# Designing an antibody Fv against UPF0235 protein GX774_09790

The target is GX774_09790, a bacterial protein of the UPF0235 family; the sequence used may be a single domain of it. The site combines the C-terminal helix and chain end with neighboring strands, loops and another helix.

Target sequence: MKRNVHKPADGAATALLRVRVQPRASRSEITGWREGVLQVRLTAPPVEGAANAACTELLADTLKVAKSAITLVAGAKAREKSFRITGLTQAEAERRLNLILG

Starting Fv: VH: QVQLVQSGAEVKKPGSSVKVSCKASGGSLSDYVISWVRQAPGQGLEWMGGILVILDYTNYAQKFQGRVTITADESTSTAYMELSSLRSEDTAVYYCAREMRYYSEYYGRDSYTMDIWGQGTTVTVSS VL: QSALTQPASVSASPGQSITISCTGTSSDVEYIYAFSWYQQHPGKAPKLLIFDVSKRPSGVSHRFSGSKSGNTASLTISGLQAEDEADYYCSSKGIQFRQVFGTGTKVTVL

Structure prediction before any mutation:
């Protein structure tokens, strides 16, 4: 039985992540924090729909939440974007990201 | 105290796959990264990938992406590395290593280090 | 991806001190500062000697010390003993928990 960071999800909880995207990278991955903004590289081209979808998928995979729990709330046409994550507190979302970033 | 015990030596044909196990005794894997490192005869150490067990989050070296799969089973305290499409160049000793988490003064945040290593598993790929 | 460069070999007599360098060439995102050092005797698994540039895990002799200047980490072995004859590898963490090893240094005790 694995330690289950996927349950119990706090169903009322939300987190807001500010993200800065670098497209056309060699890998899709989170790379660190800069002044409260999560740095993200994406293999996707710098086309609005492709970058937004790729970022959503990366965040879902990284945070171990469903893609439907992640909503782009600002920056659809910008490299700096904001995503709402449903089912995680801010502290828990950041904890998971920091465990991966090392 | 905690030991990592790996499965025994394997002889494989080109094109086949190998799956090496790494069992922790005296402790759990859940709070750790488990990494896999190989060493070809007369060569240096080469990181293949790792798994952050509590999040089931894997990361692989680009060289092995698509051929390596790393998993863990918390109920048996065992990690696994599977390497597919074997070639003669994959002949090596394969090590697992546990990485403990610590606060890095040089990063200003947490990092990982390989504090415990398995004994190694020799995999020979020959026709 | 990028290897850390180490000298291929270093030798000295018992009681002397030696220093092994480990130099990275990096892009900013692949290079991070948490250098470690590992000792490997023939036929044996590597053993952690130094982490976070200069920290020794418990049970590692104070004869081993680590330091860093810029992109170059250094391992110093003082009071060299016959048992120190081994291969030594540095490593540095990449993005997340990816890792790169140095090219390795064979230490010979004369």
């Amino acid at each position: 039985m694995k330690r289950n960071v996927h349950k119990p999800a706090d169903g009322a909880a939300t987190a807001l992540l500010r993200v800065r995207v670098q497209p056309r990278a060699s890998r899709s991955e989170i790379t660190g924090w800069r002044e409260g903004v999560l740095q993200v590289r994406l293999t996707a081209p710098p086309v609005e729909g492709a970058a937004n979808a790729a970022c959503t998928e990366l965040l879902a995979d990284t945070l171990k939440v469903a893609k439907s729990a992640i909503t782009l709330v600002a920056g659809a046409k910008a490299r700096e974007k904001s995503f709402r994550i449903t089912g995680l507190t801010q502290a828990e979302a950041e904890r998971r990201l920091n465990l991966i970033l090392g | 105290q905690v030991q990592l015990v790996q499965s025994g030596a394997e002889v494989k044909k080109p094109g086949s796959s190998v799956k090496v196990s790494c069992k922790a005794s005296g402790g759990s894997l859940s709070d750790y990264v488990i990494s896999w490192v190989r060493q070809a005869p007369g060569q240096g150490l080469e990181w293949m990938g790792g798994i952050l067990v509590i999040l089931d989050y894997t990361n692989y070296a680009q060289k092995f992406q698509g051929r390596v799969t790393i998993t863990a089973d918390e109920s048996t305290s065992t990690a696994y590395m599977e390497l597919s499409s074997l070639r003669s160049e994959d002949t090596a000793v394969y090590y697992c290593a546990r990485e403990m988490r610590y606060y890095s003064e040089y990063y200003g945040r947490d990092s990982y280090t390989m504090d415990i290593w398995g004994q190694g598993t020799t995999v020979t790929v020959s026709s | 991806q990028s290897a850390l460069t180490q000298p291929a070999s270093v030798s000295a007599s018992p009681g002397q001190s030696i220093t092994i360098s480990c130099t990275g060439t990096s892009s900013d995102v692949e290079y991070i500062y948490a250098f470690s050092w590992y000792q490997q005797h023939p036929g044996k698994a590597p053993k952690l000697l130094i982490f976070d540039v200069s920290k020794r895990p418990s049970g590692v002799s104070h004869r081993f010390s680590g330091s860093k200047s810029g992109n170059t980490a250094s391992l110093t072995i003082s009071g060299l003993q016959a048992e120190d004859e081994a291969d030594y590898y540095c490593s540095s963490k990449g993005i997340q928990f990816r890792q790169v090893f140095g090219t390795g240094t064979k230490v010979t005790v004369l």

HC and LC denote the heavy and light chains, numbered sequentially rather than by an antibody scheme. All structures are computed, and binding outcomes are judged from them, not measured. Each variant is built on, and compared with, the best design so far, called the template.

## HC D31T and HC L52P

HC D31, in CDR-H1, grazes target R3, while HC L52, in CDR-H2, rests against target L99 and I100. With threonine and proline in their places, the prediction is a large loss of affinity. No reliable binding arrangement emerges. Proline may distort the loop and remove a hydrophobic contact, though the substitutions are not separated.

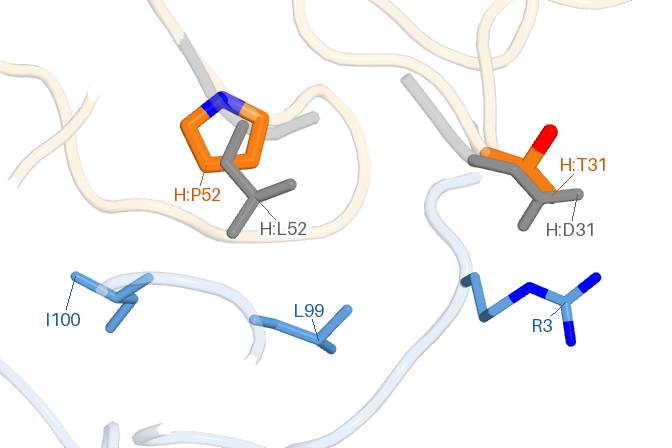
HC L52P and D31T, overlaid on the template's pose near target R3, L99 and I100, with old side chains gray, new ones orange and target residues blue. Dashes in these pictures mark polar contacts in a single prediction; the text counts only contacts that most of the models share.

## HC Y112I, LC F97L and LC R98W

HC Y112, in CDR-H3, hydrogen-bonds to the target L99 backbone and touches G102. In CDR-L3, LC F97 brushes target I100, and LC R98 forms a salt bridge with target E29, close to the like charges of R27 and R41. Should all three substitutions be made, predicted recognition deteriorates sharply. The complex cannot be modelled confidently, perhaps because isoleucine and tryptophan cannot reproduce those polar interactions.

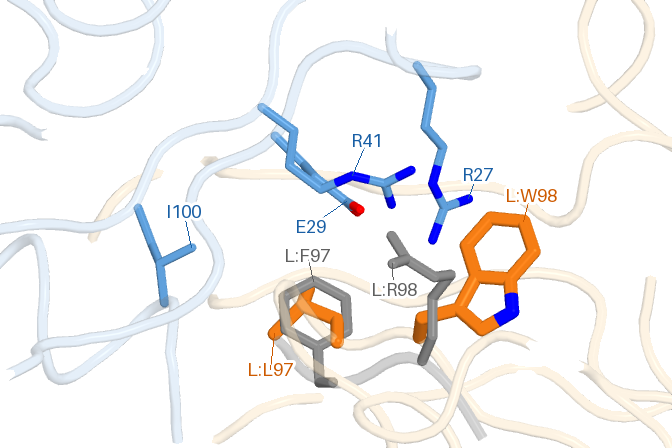
LC R98W and F97L with target R27, E29, R41 and I100.

## HC R101P and HC Y112W

HC R101 lies against target L99 and hydrogen-bonds to the backbone at N98 and L99, the latter also a partner of HC Y112. Per the calculation, this pair of substitutions appears to compromise binding. Tryptophan retains the bond to L99, and LC F97 gains a backbone bond to target G102, but proline makes no lasting contact. Losing arginine's hydrogen bonds is a plausible cost.

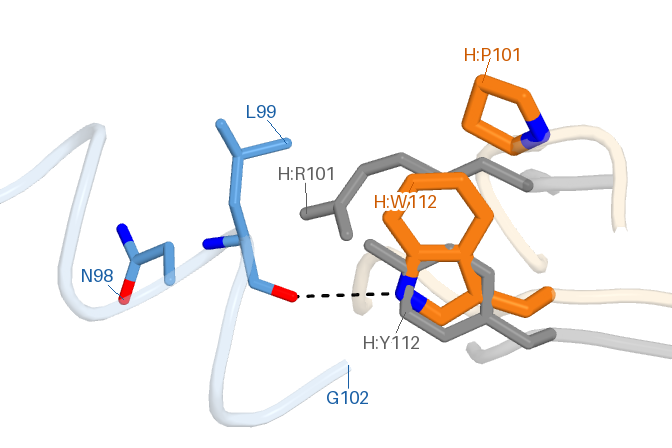
HC Y112W and R101P with target N98, L99 and G102.

## HC Y112F and LC Q96F

HC Y112 bonds to the backbone of target L99; LC Q96 bonds to that of target I30 and leans on I100. The computed verdict on placing phenylalanine at both positions is greatly reduced binding. No dependable complex results. Phenylalanine has no polar side-chain group, so two backbone anchors are probably lost together.

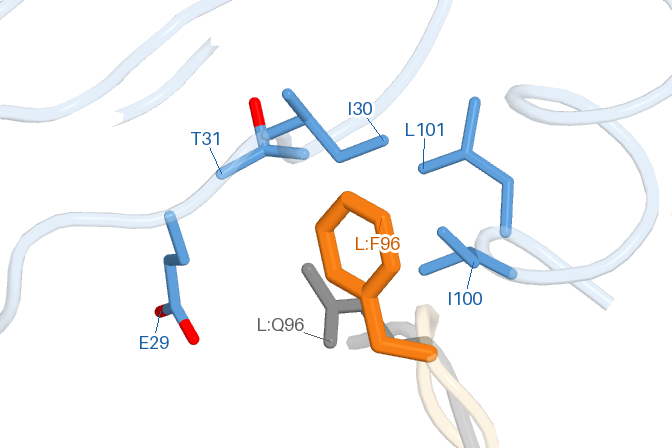
LC Q96F, overlaid on the template's pose, with target I30, T31 and I100.

## HC L55Y and HC Y112T

HC L55 nestles among target V5, R96, L99 and I100, while HC Y112 holds the L99 backbone. Introducing tyrosine and threonine, respectively, is predicted to lower binding substantially. HC Y55 gains a hydrogen bond to target R95 but leaves V5 and I100. HC T112 only skims target G102, apparently too short to reach L99, and HC R101 loses its bond to target N98.

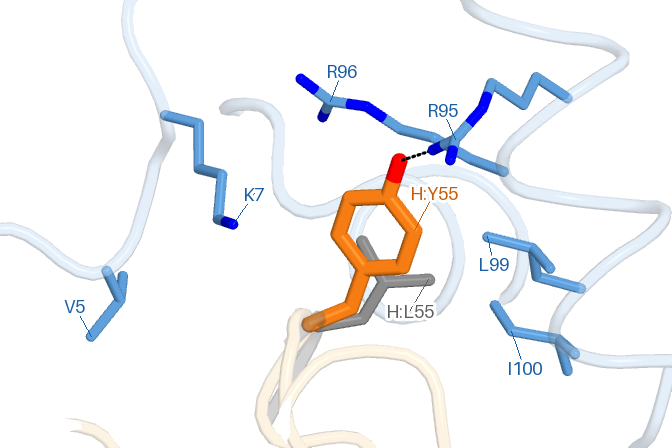
HC L55Y with target V5, R95, R96, L99 and I100.

## HC L55F and LC R98E

HC L55 covers the hydrophobic patch around target L99 and I100, and LC R98 pairs with target E29. The model suggests that these substitutions leave affinity lower than before. Phenylalanine keeps target V5, R96 and L99 but misses I100. Glutamate might seem suited to target R27 and R41, yet finds no stable partner and forfeits the salt bridge. Either change could explain the decline.

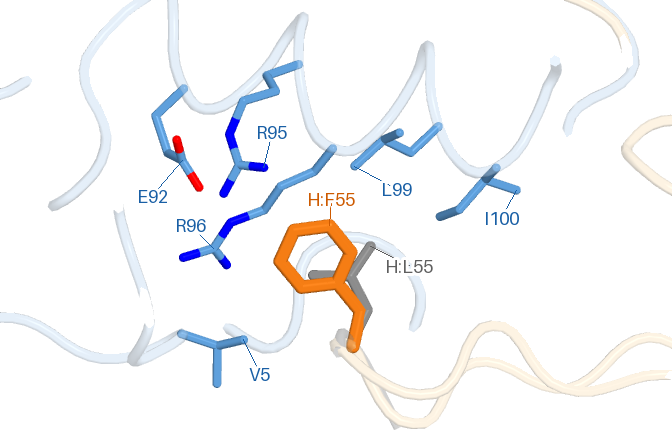
HC L55F with target V5, R96, L99 and I100.

## HC Y57W and LC I95G

HC Y57 sits against target T62 and I100, and LC I95 against target T31. This variant gives a steep loss of predicted affinity. Tryptophan additionally reaches target K64, but glycine leaves T31, the Fv repositions, and HC L52 parts from target I100. A larger ring or a more flexible CDR-L3 may upset the fit, despite added contacts from LC Q96 and R98.

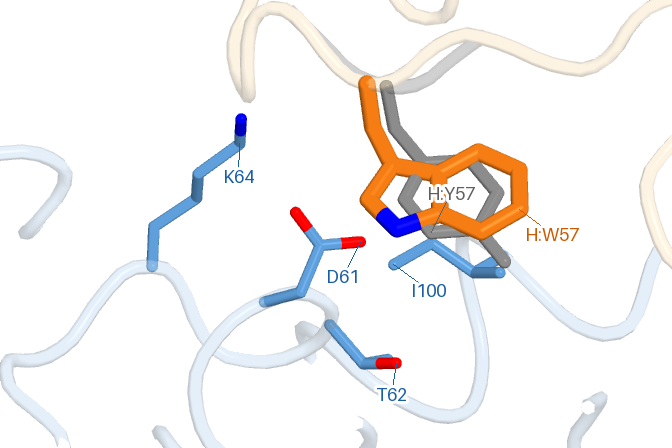
HC Y57W with target T62, K64 and I100.

## HC L55I and LC V29I

HC L55 touches target V5, R96, L99 and I100; LC V29, in CDR-L1, has no persistent partner. Should both become isoleucine, recognition is expected to deteriorate. HC I55 keeps only target R96 and I100, and LC I29 stays out of contact. Isoleucine branches closer to the backbone than leucine, which may suit this patch less well.

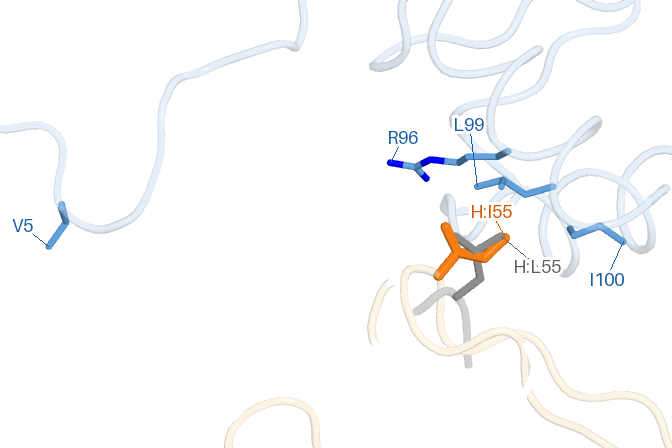
HC L55I with target V5, R96, L99 and I100.

## HC D110Y and HC S111I

HC D110 lies at the fringe of target G102, and HC S111 makes a backbone-to-backbone hydrogen bond with it. According to the model, these substitutions appear to boost binding. Tyrosine settles against G102, although isoleucine gives up the hydrogen bond. HC R109 now bonds to the target L101 backbone, and LC I95 reaches target E29. Removing an acid near the target's terminal carboxylate may help. This variant becomes the template.

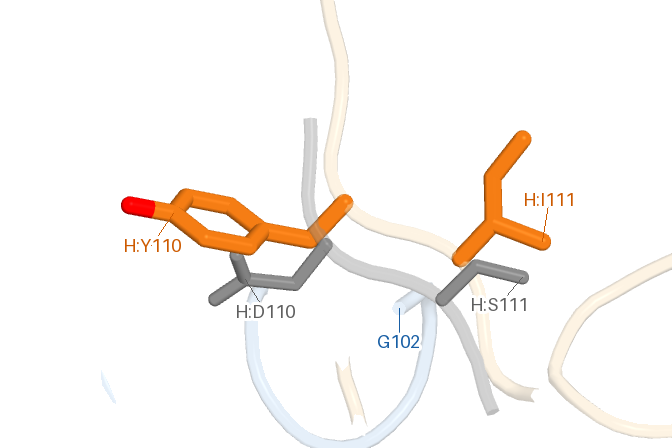
HC D110Y and S111I with target G102.

## HC L55Y and HC Y57I

HC L55 now contacts target R96, L99 and I100, and HC Y57 spans target T62 and I100. The predicted verdict on changing both is much reduced binding. HC Y55 again bonds to target R95 while leaving I100, and HC I57 loses target T62. The Fv moves, bringing LC F97 onto target I100 but breaking a salt bridge between LC E30 and target R27. The original pair probably fits the helices better.

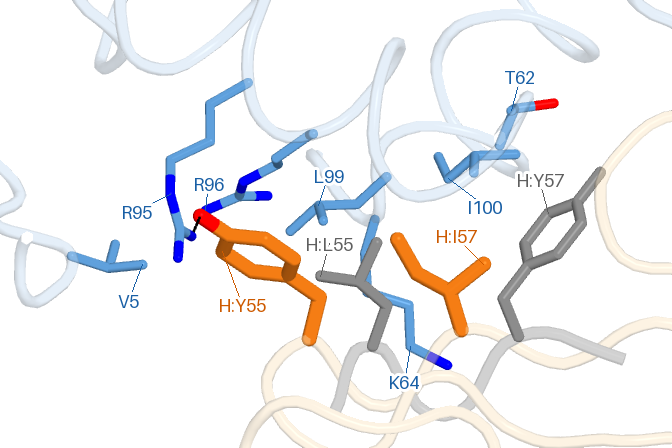
HC L55Y and Y57I with target T62, R95, R96, L99 and I100.

## HC E99Q and LC A34I

Neither HC E99, in CDR-H3, nor LC A34, in CDR-L1, consistently touches the target. Introducing glutamine and isoleucine is predicted to raise binding. The new residues also stay out of contact. The HC Y60 backbone gains a hydrogen bond to target R27, while the links from HC R109 to target L101 and LC E30 to target R27 disappear. These contacts do not explain the gain; altered loop support is one possibility. Both substitutions enter the template.

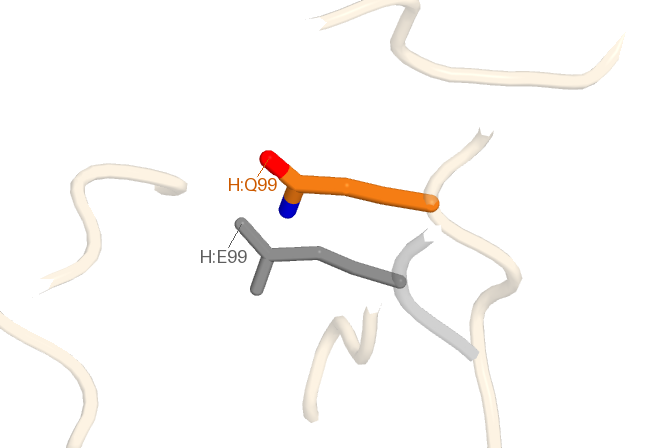
HC E99Q, with no target residue near enough to draw.

## HC L52I, HC R101Y and LC F97L

HC L52 meets target L99 and I100, HC R101 now simply rests on L99, and LC F97 grazes I100. The model suggests that this combination leaves affinity lower than before. Each replacement keeps those contacts. HC Y110 withdraws from target G102, but other contacts form, so the cause is unclear.

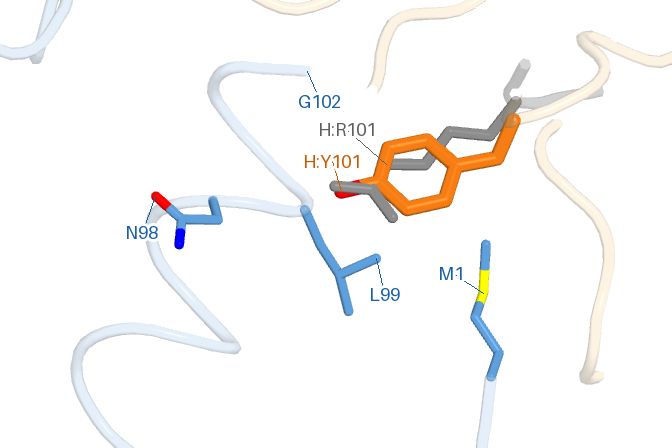
HC R101Y with target N98, L99 and G102.

## HC D31N, HC Q99E and LC I95P

HC D31 and Q99 have no regular target partners, whereas LC I95 lies across target E29 and T31. For this variant, predicted affinity falls. Proline preserves both contacts, and the new HC residues make none. HC R101 gains a bond to target G102, but HC Y60 loses its bond to target R27. The result is consistent with glutamine being preferable at HC 99, without isolating it.

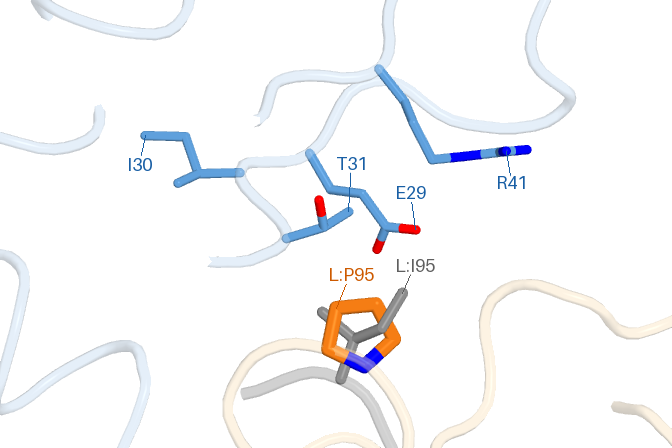
LC I95P with target E29, I30, T31 and R41.

## HC Y112R and LC Q96V

HC Y112 and LC Q96 bond to the target backbone at L99 and I30, respectively. Should they become arginine and valine, modelled recognition deteriorates. Arginine maintains the L99 bond, but both it and HC Y110 lose contact with target G102. Valine still touches target I100 but cannot supply the I30 bond, suggesting that hydrophobic contact alone is insufficient here.

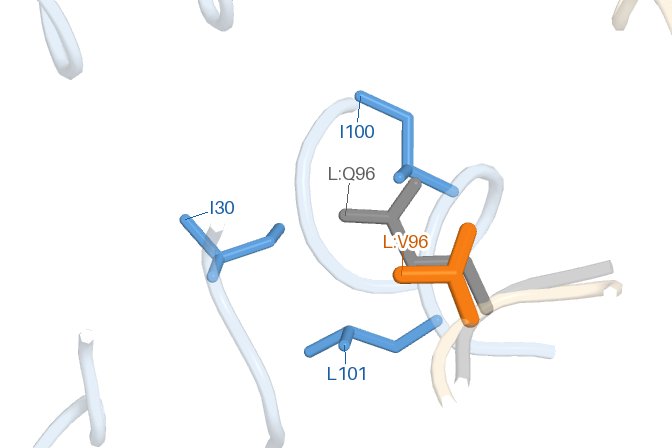
LC Q96V with target I30, I100 and L101.

## HC L55I and LC F97Q

HC L55 contacts target R96, L99 and I100, with LC F97 at the edge of I100. Per the prediction, these substitutions appear to compromise binding severely. Isoleucine retains only I100, and glutamine lightly touches target I100 and G102. Poorer coverage of the helix again accompanies isoleucine, though losing the LC aromatic ring may contribute.

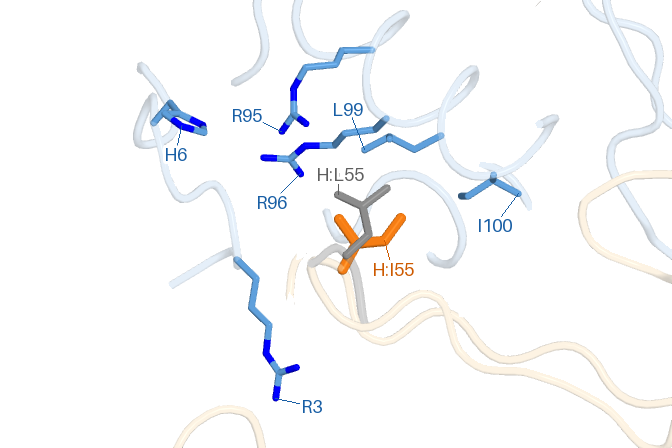
HC L55I with target R96, L99 and I100.

## HC I54V, HC Y110K and LC V29D

HC I54 skims target N4, H6 and L99, HC Y110 lies against target G102, and LC V29 has no lasting contact. The computed verdict on this trio is improved binding. The new residues only brush target L99, G102 and R41, respectively. However, HC I111 closes onto target G102, and LC K93 bonds to the target backbone at L101 and G102. Lysine near the terminal carboxylate and aspartate near R41 may improve charge complementarity. This variant becomes the template.

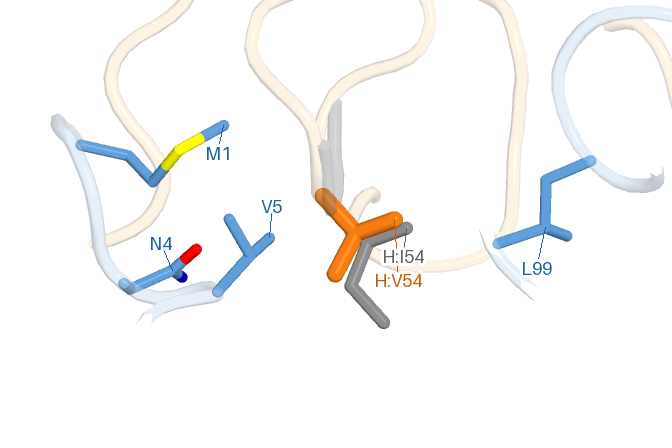
HC I54V with target M1, N4, V5 and L99.

## HC Y112S, LC Q96L and LC R98L

HC Y112 and LC Q96 still bond to the target backbone at L99 and I30, and LC R98 pairs with target E29. Introducing serine and two leucines is predicted to lower binding drastically. No credible complex is obtained. Serine is probably too short to replace tyrosine, and leucine offers neither a side-chain hydrogen bond nor a charge.

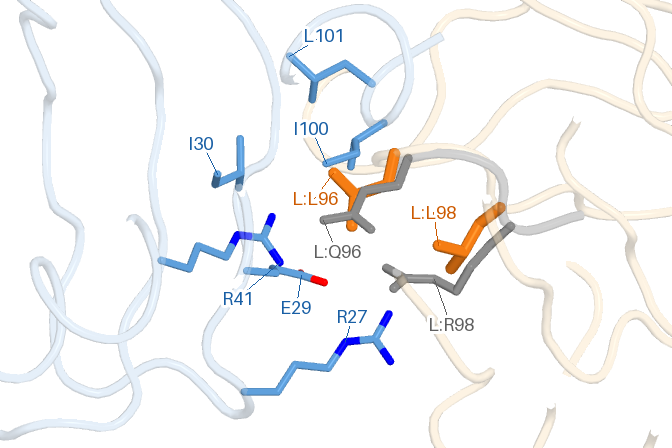
LC Q96L and R98L with target R27, E29, I30, R41 and I100.

## The final design

The best design carries HC I54V, E99Q, D110K and S111I, with LC V29D and A34I. Its interface is confidently modelled, and its predicted binding is far better than at the start.

Final Fv: VH: QVQLVQSGAEVKKPGSSVKVSCKASGGSLSDYVISWVRQAPGQGLEWMGGILVVLDYTNYAQKFQGRVTITADESTSTAYMELSSLRSEDTAVYYCARQMRYYSEYYGRKIYTMDIWGQGTTVTVSS VL: QSALTQPASVSASPGQSITISCTGTSSDDEYIYIFSWYQQHPGKAPKLLIFDVSKRPSGVSHRFSGSKSGNTASLTISGLQAEDEADYYCSSKGIQFRQVFGTGTKVTVL

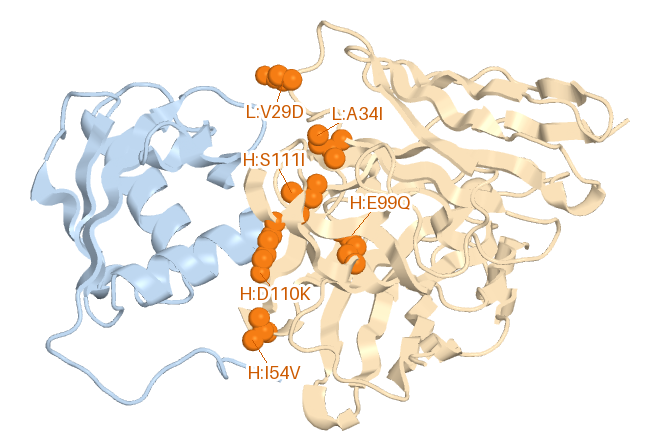
The final complex, with the target pale blue, the binder pale orange and side chains that differ from the start as orange spheres.

## What the target wants from a binder

The predictions favor hydrophobic cover for target L99, I100 and neighboring R96 and T62, supplied by leucines at HC 52 and 55 and tyrosine at HC 57. They also favor side chains that hydrogen-bond to exposed target backbone: HC R101 to N98, HC Y112 to L99, LC Q96 to I30, and LC K93 to L101 and G102. On the strand side, LC I95 covers target T31, while LC R98 and E30 pair with target E29 and R41, respectively.

Predicted gains come from the periphery, including a non-acidic HC 110 and isoleucine at HC 111 beside the target's terminus, and from positions without direct contact. The predictions disfavor aromatic or beta-branched replacements for HC L55, and replacing HC Y112, LC Q96 or LC R98. Because every variant combines substitutions, these preferences are inferences from recurring patterns rather than isolated effects.